Designing a minibinder against alpha-1 syntrophin

The target is mouse alpha-1 syntrophin, residues 77-171.

Target sequence: GSLQRRRVTVRKADAGGLGISIKGGRENKMPILISKIFKGLAADQTEALFVGDAILSVNGEDLSSATHDEAVQALKKTGKEVVLEVKYMK

Starting minibinder sequence: DEDEEVERLKVEIKDEDGEEVKVKARIKKNGKIKITLERGGETILEIPARLLNPERGEFIGIEIDNDDEELDRIFAKAIKALARELRRRRRQ

Backbone model:
Amino acid sequence: GSLQRRRVTVRKADAGGLGISIKGGRENKMPILISKIFKGLAADQTEALFVGDAILSVNGEDLSSATHDEAVQALKKTGKEVVLEVKYMK
Amino acid sequence: DEDEEVERLKVEIKDEDGEEVKVKARIKKNGKIKITLERGGETILEIPARLLNPERGEFIGIEIDNDDEELDRIFAKAIKALARELRRRRRQ
């Protein structure tokens, strides 16, 4: 199938941050995957992020081989605007 | 120690039928959060999360993949309410 790599800019709302849930990581032999997108929050409002997207980078920081905690730490560093590079895995 | 609870939040929201839902968050020293939604005295949802930026009321869900549309809408309201309360406490 088509594996489409995209760059999505998410502007955080006043509350709730990105509005996603993640799972996976290198220790689980999985990429960092978006497992839920919460309706009405920032990620959902982009209409460009989907459950099953692998997060490959956050603001240019490579997460393609990240552990789960490394991904959380990278997300902690983000400000109001977050540039995610994603690839749909299913 | 790392699992030491350092903060509790409690807010109330309403579901689509107007029933009150109690939203509780227990925040640990390491930034892990356990979010519990209760309706009618019963726990209807229990969600792990991580605190990203307490000043902005930002956190991220961990391994949440439920497919219940009603619970999704209730949880989105709960996230907003918790985030606002967290920000409010940081302004004090």

All structures and binding effects described here are computed, and none has been measured.

1. The first design applies E63W/K80M to the starting binder, which serves as the template. The predicted effect is strongly negative. In the template, E63 lies in a loop, where it hydrogen-bonds through its backbone to the target's S21 and I22 and packs against target K23. The binder's K80, on a helix, rests against target L41. The edited binder cannot be placed on the target with confidence, so there are no new contacts to compare. A bulky tryptophan may be hard to fit beside the backbone pairing, but the methionine arrives with it and the two effects cannot be separated.

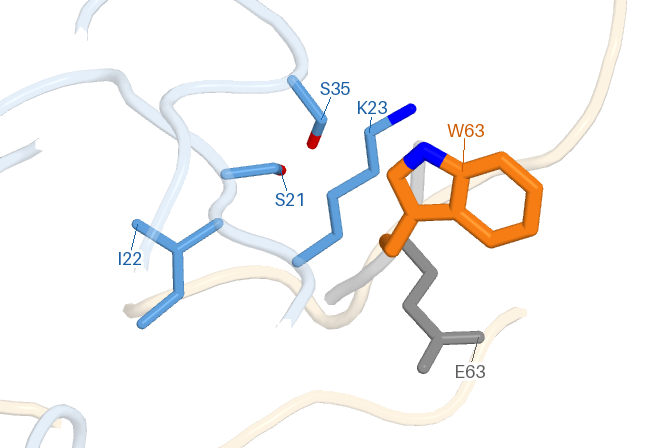
E63W is shown with target S21, I22, K23 and S35, with the old side chain in gray, the new one in orange and the target's residues in blue. Here and below, any dashes link polar atoms that lie close in one sampled model; some don't hold up in repeat predictions, and the text doesn't count them.

2. L51H is predicted to weaken binding greatly. L51 sits on a binder strand and only grazes target K76, yet with histidine there the model finds no reliable arrangement of the complex. So faint a contact does not explain the result. One possibility is that leucine supports the binder's own fold, and with it the neighbors R50 and L52, which do lie against the target. The template remains the starting sequence.

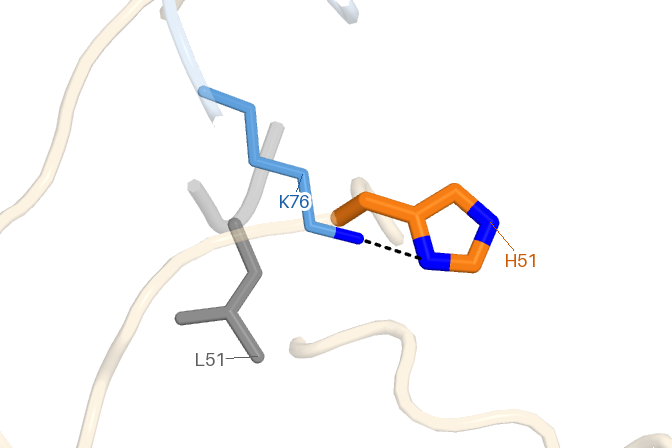
L51H is shown beside target K76.

3. For F75L/R87I, both on the binder's helix, the predicted effect is positive. Leucine at 75 keeps the packing that phenylalanine had against target F38. At 87, arginine's hydrogen bond to the backbone of target D14 gives way to isoleucine packing on target A15. Elsewhere, binder I79 now reaches F38, while binder N66 loses one hydrogen bond to target K36. The smaller leucine may let the helix settle closer to F38, and isoleucine is a reasonable partner for alanine's methyl group, but neither edit can be credited alone. Both are carried into the new template.

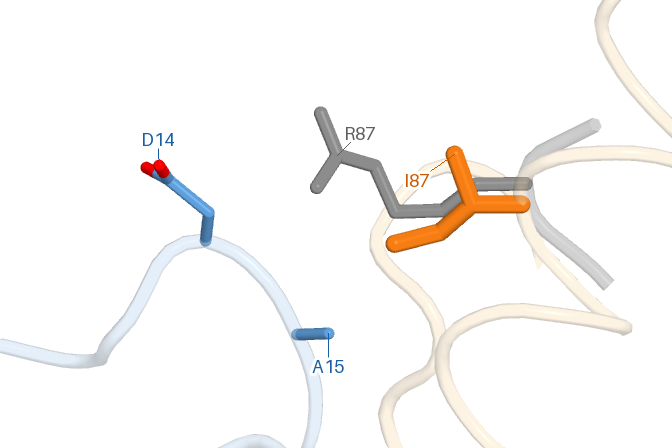
R87I is shown with target D14 and A15.

4. G61I is predicted to strengthen binding. Position 61 belongs to the binder strand that runs alongside the target's I20 to K23 strand. Glycine offers only backbone hydrogen bonds, here to target I20, S21 and I22. Isoleucine retains the one to I22 and adds side-chain packing on target S21 and F38. Its branched side chain suits a strand and probably fills space that glycine leaves empty.

Other contacts shift too. Binder R56 leaves target K80 and hydrogen-bonds to the backbone of target T78, binder D65 forms a salt bridge with target K23, and binder D72 packs on target K36. Binder R50 is no longer close to the like charge of target K76, and binder I62 loses a backbone hydrogen bond to S21. G61I joins the template.

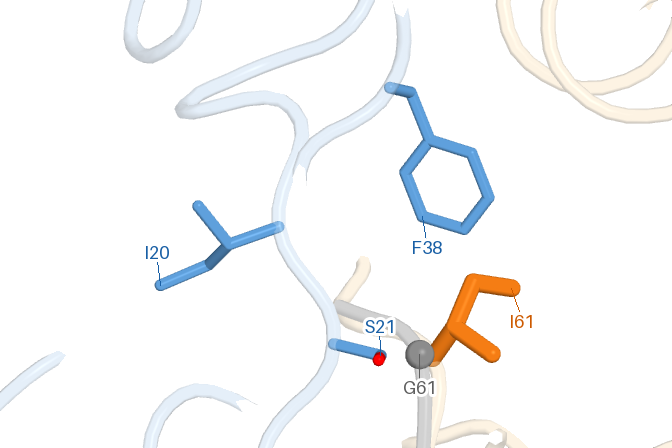
G61I is shown with target I20, S21 and F38.

5. With L52V/I60K, the predicted effect is negative and large. In the template, these two strand residues cover both sides of a hydrophobic groove: L52 packs on L75 and K76 of the target's helix, and I60 on I20 and I22 of its strand. After the edits, no dependable bound structure emerges. Valine shortens the reach at 52, and lysine brings a charge to a nonpolar surface where it would be costly to bury. Either could account for the loss, and neither is kept.

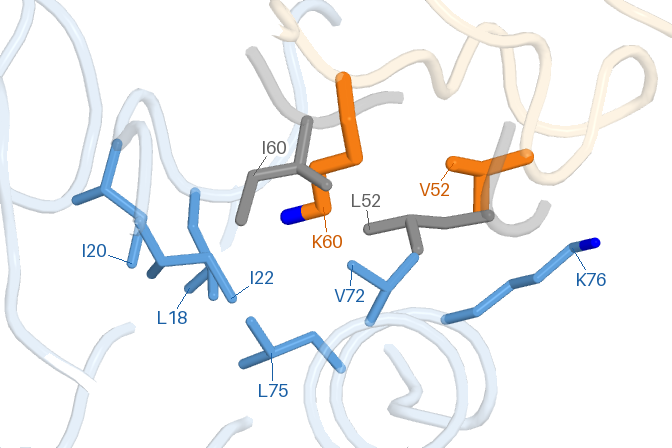
I60K and L52V are shown with target L18, I20, I22, V72, L75 and K76.

6. I64V leaves predicted binding about the same. In the current template, this loop isoleucine packs on target K36. Valine, one carbon smaller, holds that contact and also touches target S21. The two side chains are similarly branched and nonpolar, and the extra carbon apparently contributes little. The template keeps isoleucine.

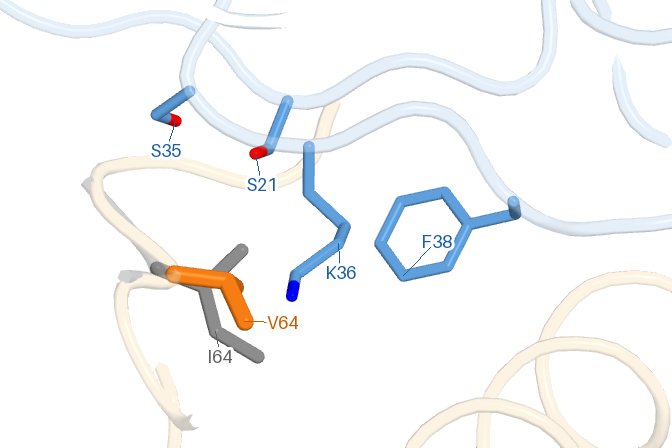
I64V is shown with target S21, S35, K36 and F38.

7. The edit R56L is predicted to weaken binding. From a binder loop, R56 hydrogen-bonds to the backbone of target T78 and packs on target G79, although it also lies near the like charge of target K12. Leucine loses all of this and merely brushes target D14 and K80. The salt bridge from binder D65 to target K23 disappears as well. Removing a repulsion might seem helpful, but a long side chain that can donate a hydrogen bond appears to be worth more here. R56 stays.

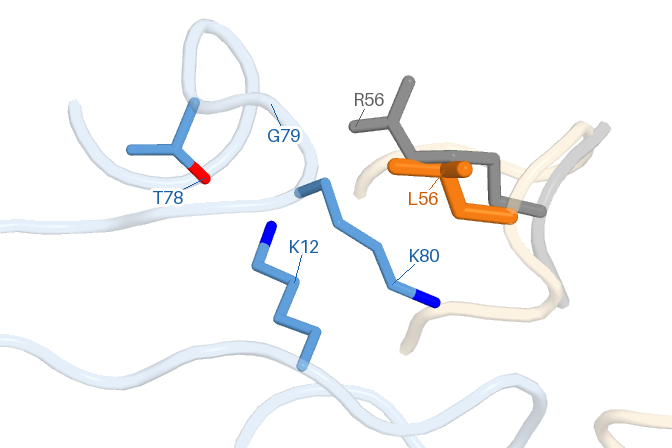
R56L is shown with target K12, T78, G79 and K80.

8. E58Q/D65E has a strongly negative predicted effect. E58, on a binder strand, packs on target K12 and G17 and forms a salt bridge with K12. Glutamine preserves the packing but replaces the salt bridge with a hydrogen bond. In the binder loop at 65, glutamate bridges to target K23 just as aspartate does. Binder R56 also moves away from K12 and loses its bond to the backbone of target T78. The missing charge at 58 is the likelier cause, since that acid may both hold K12 and offset the nearby arginine. The edits are tested only as a pair, however, and the template takes neither.

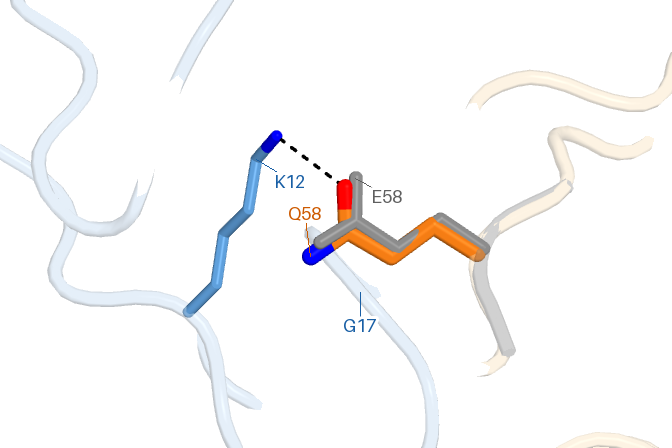
E58Q is shown with target K12 and G17.

9. On its own, L52A is predicted to weaken binding sharply. Leucine packs on both L75 and K76 of the target's helix, whereas alanine reaches only K76. Binder I60 picks up contacts with these two residues but loses target I20, and the salt bridge between binder D65 and target K23 breaks. It looks as though I60 shifts toward the vacancy and uncovers its own part of the groove. This supports a need for leucine's bulk at 52 and is consistent with design 5, which also shortens that side chain. The template is unchanged.

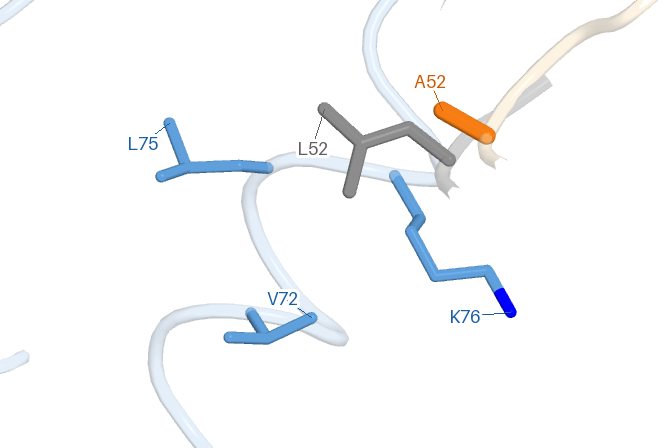
L52A is shown with target V72, L75 and K76.

10. The predicted effect of R50G/L51E is severely negative. R50 extends from a binder strand to the target's helix, forming a salt bridge with D69 and packing on V72. Glycine makes no lasting contact in its place. Glutamate at 51, like leucine, hardly meets target K76, and the bridge from binder D65 to target K23 is again lost. Removing the arginine is an obvious explanation, and glycine may loosen the strand as well. However, design 2 shows that a polar replacement at 51 can be very costly by itself, so the blame cannot be assigned. Both edits are dropped.

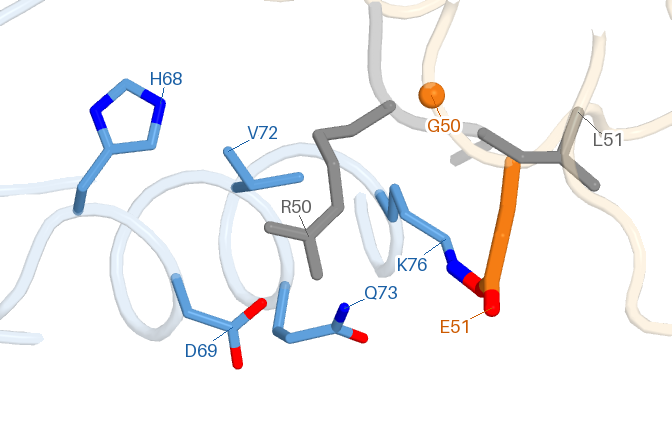
R50G and L51E are shown with target H68, D69, V72, Q73 and K76.

11. K80R makes no appreciable difference to predicted binding. Lysine on the binder's helix packs against target L41, while arginine instead hydrogen-bonds to the backbone of target G40. Both side chains are long and positively charged, and the exchange of contacts seems roughly even. Lysine remains in the template.

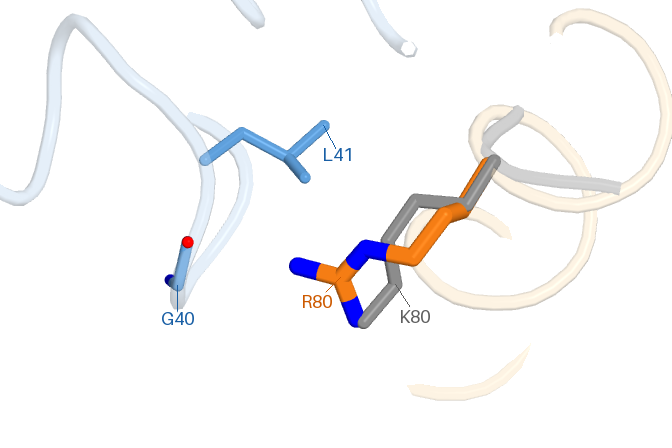
K80R is shown with target G40 and L41.

12. For D72L, the predicted effect is neutral. D72, on the binder's helix, both packs on target K36 and forms a salt bridge with it. Leucine keeps only the packing, but binder D67 now bridges to K36, which may compensate. Binder N66 loses its backbone hydrogen bond to K36, and binder D65 its bridge to target K23. That last bridge also vanishes in several designs that fare worse, so its loss here suggests that it is not decisive alone. The edit is not adopted.

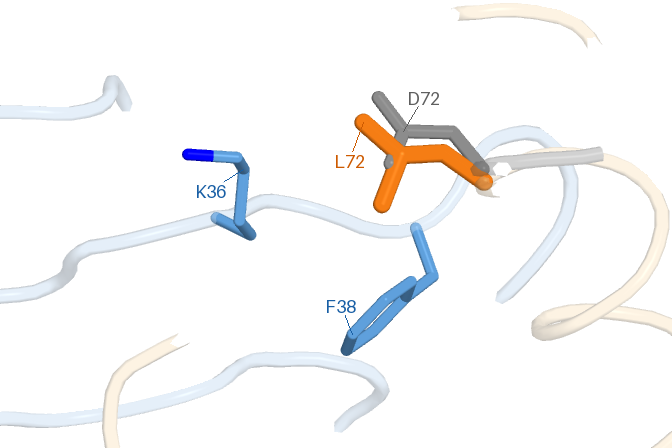
D72L is shown with target K36 and F38.

13. A83L is predicted to weaken binding by a wide margin. A83, on the binder's helix, packs against A15 in a target loop that continues through G16 and G17. With leucine, the prediction no longer settles on a trustworthy complex. Two alanines in contact imply a close approach, and a larger side chain probably pushes the helix and loop apart. Added hydrophobic bulk is useful only where there is room for it. The template retains alanine.

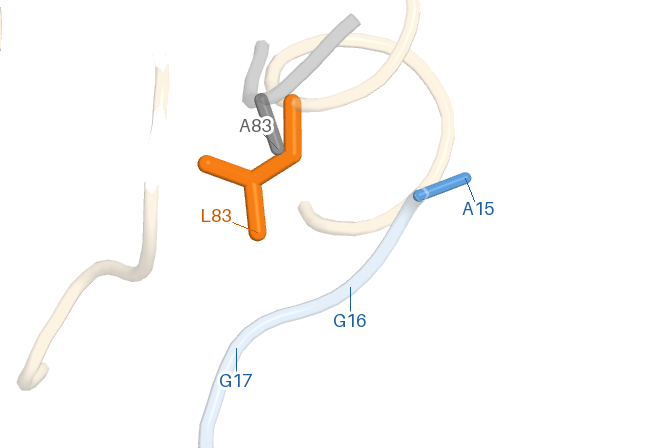
A83L is shown with target A15, G16 and G17.

14. Predicted binding is essentially unchanged by E63S. Like glutamate, serine in this binder loop pairs its backbone with target I22 and packs on target K23. The position therefore seems to work largely through its main chain, with little need for a negative charge. Tolerance of a small residue does not tell us whether the tryptophan of design 1 would be tolerated alone. E63 stays in the template.

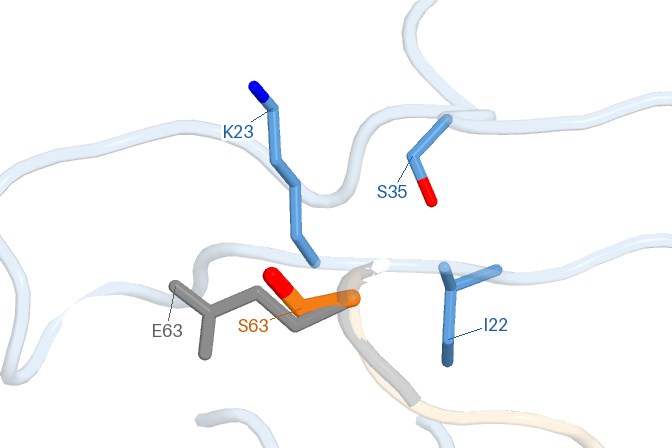
E63S is shown with target I22, K23 and S35.

15. I64Y has a positive predicted effect. Where isoleucine packs only on target K36, tyrosine packs on both K36 and F38, and its backbone hydrogen-bonds to target S21 and S35. Binder I61 and E63 also gain backbone hydrogen bonds to S21. A broad aromatic ring can lie against both a lysine's hydrocarbon chain and a phenylalanine, and this may seat the loop more snugly along the target strand. Valine's neutral result fits this reading, since neither it nor the template's isoleucine reaches F38. I64Y is carried forward.

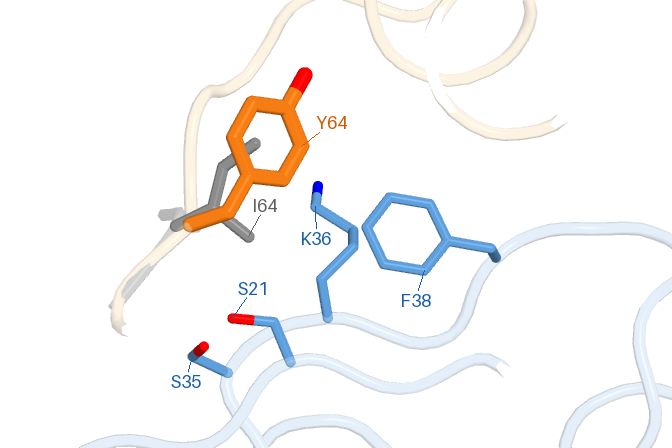
I64Y is shown with target S21, S35, K36 and F38.

16. K80R, now applied to the template containing Y64, is predicted to leave binding much as it is. This time arginine keeps lysine's packing on target L41 and adds the hydrogen bond to the backbone of target G40. The extra bond brings no clear benefit, perhaps because water can satisfy that backbone group about as well. The template keeps K80.

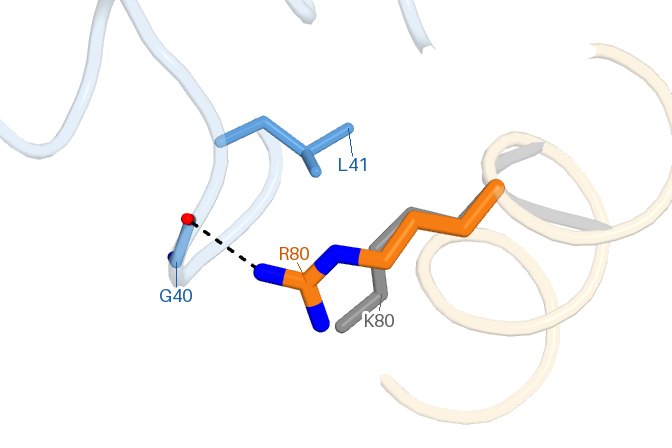
K80R is shown with target G40 and L41.

The best design overall is design 15, which carries G61I/I64Y/F75L/R87I. It is predicted to bind much more strongly than the starting binder, and its interface is modelled with confidence.

Final minibinder sequence: DEDEEVERLKVEIKDEDGEEVKVKARIKKNGKIKITLERGGETILEIPARLLNPERGEFIIIEYDNDDEELDRILAKAIKALARELIRRRRQ

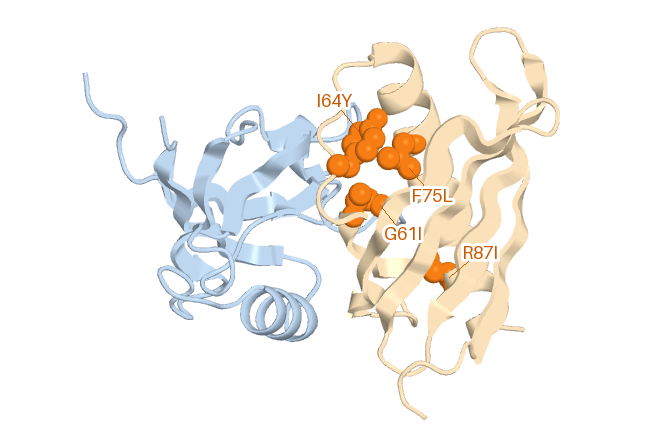
The whole final complex is shown with the target in pale blue, the binder in pale orange and the side chains that differ from the start as orange spheres.

For this target, the predictions favor a binder whose backbone, around positions 61 to 64, pairs with the target strand at S21 and I22. Beside that pairing, they favor hydrophobic residues that fill the groove: leucine at 52 against target L75 and K76, and isoleucine at 60 against target I20 and I22. Target F38 is a rewarding surface to cover, since every improving design adds packing there. Isoleucine at 61 and tyrosine at 64 each help on their own, and binder L75, A76 and I79 complete the patch. The benefit of L75 cannot be separated from that of I87.

Around this core, the predictions favor arginine at 56 for the backbone of target T78 and a small residue at 83 opposite target A15. Arginine at 50 facing target D69 and glutamate at 58 facing target K12 are also worth keeping, although that evidence comes from paired edits. There is more latitude at 63, 72 and 80, which accept serine, leucine and arginine respectively. The changes to avoid are shortening 52, enlarging 83, making 51 polar and, probably, placing a charge in the groove at 60.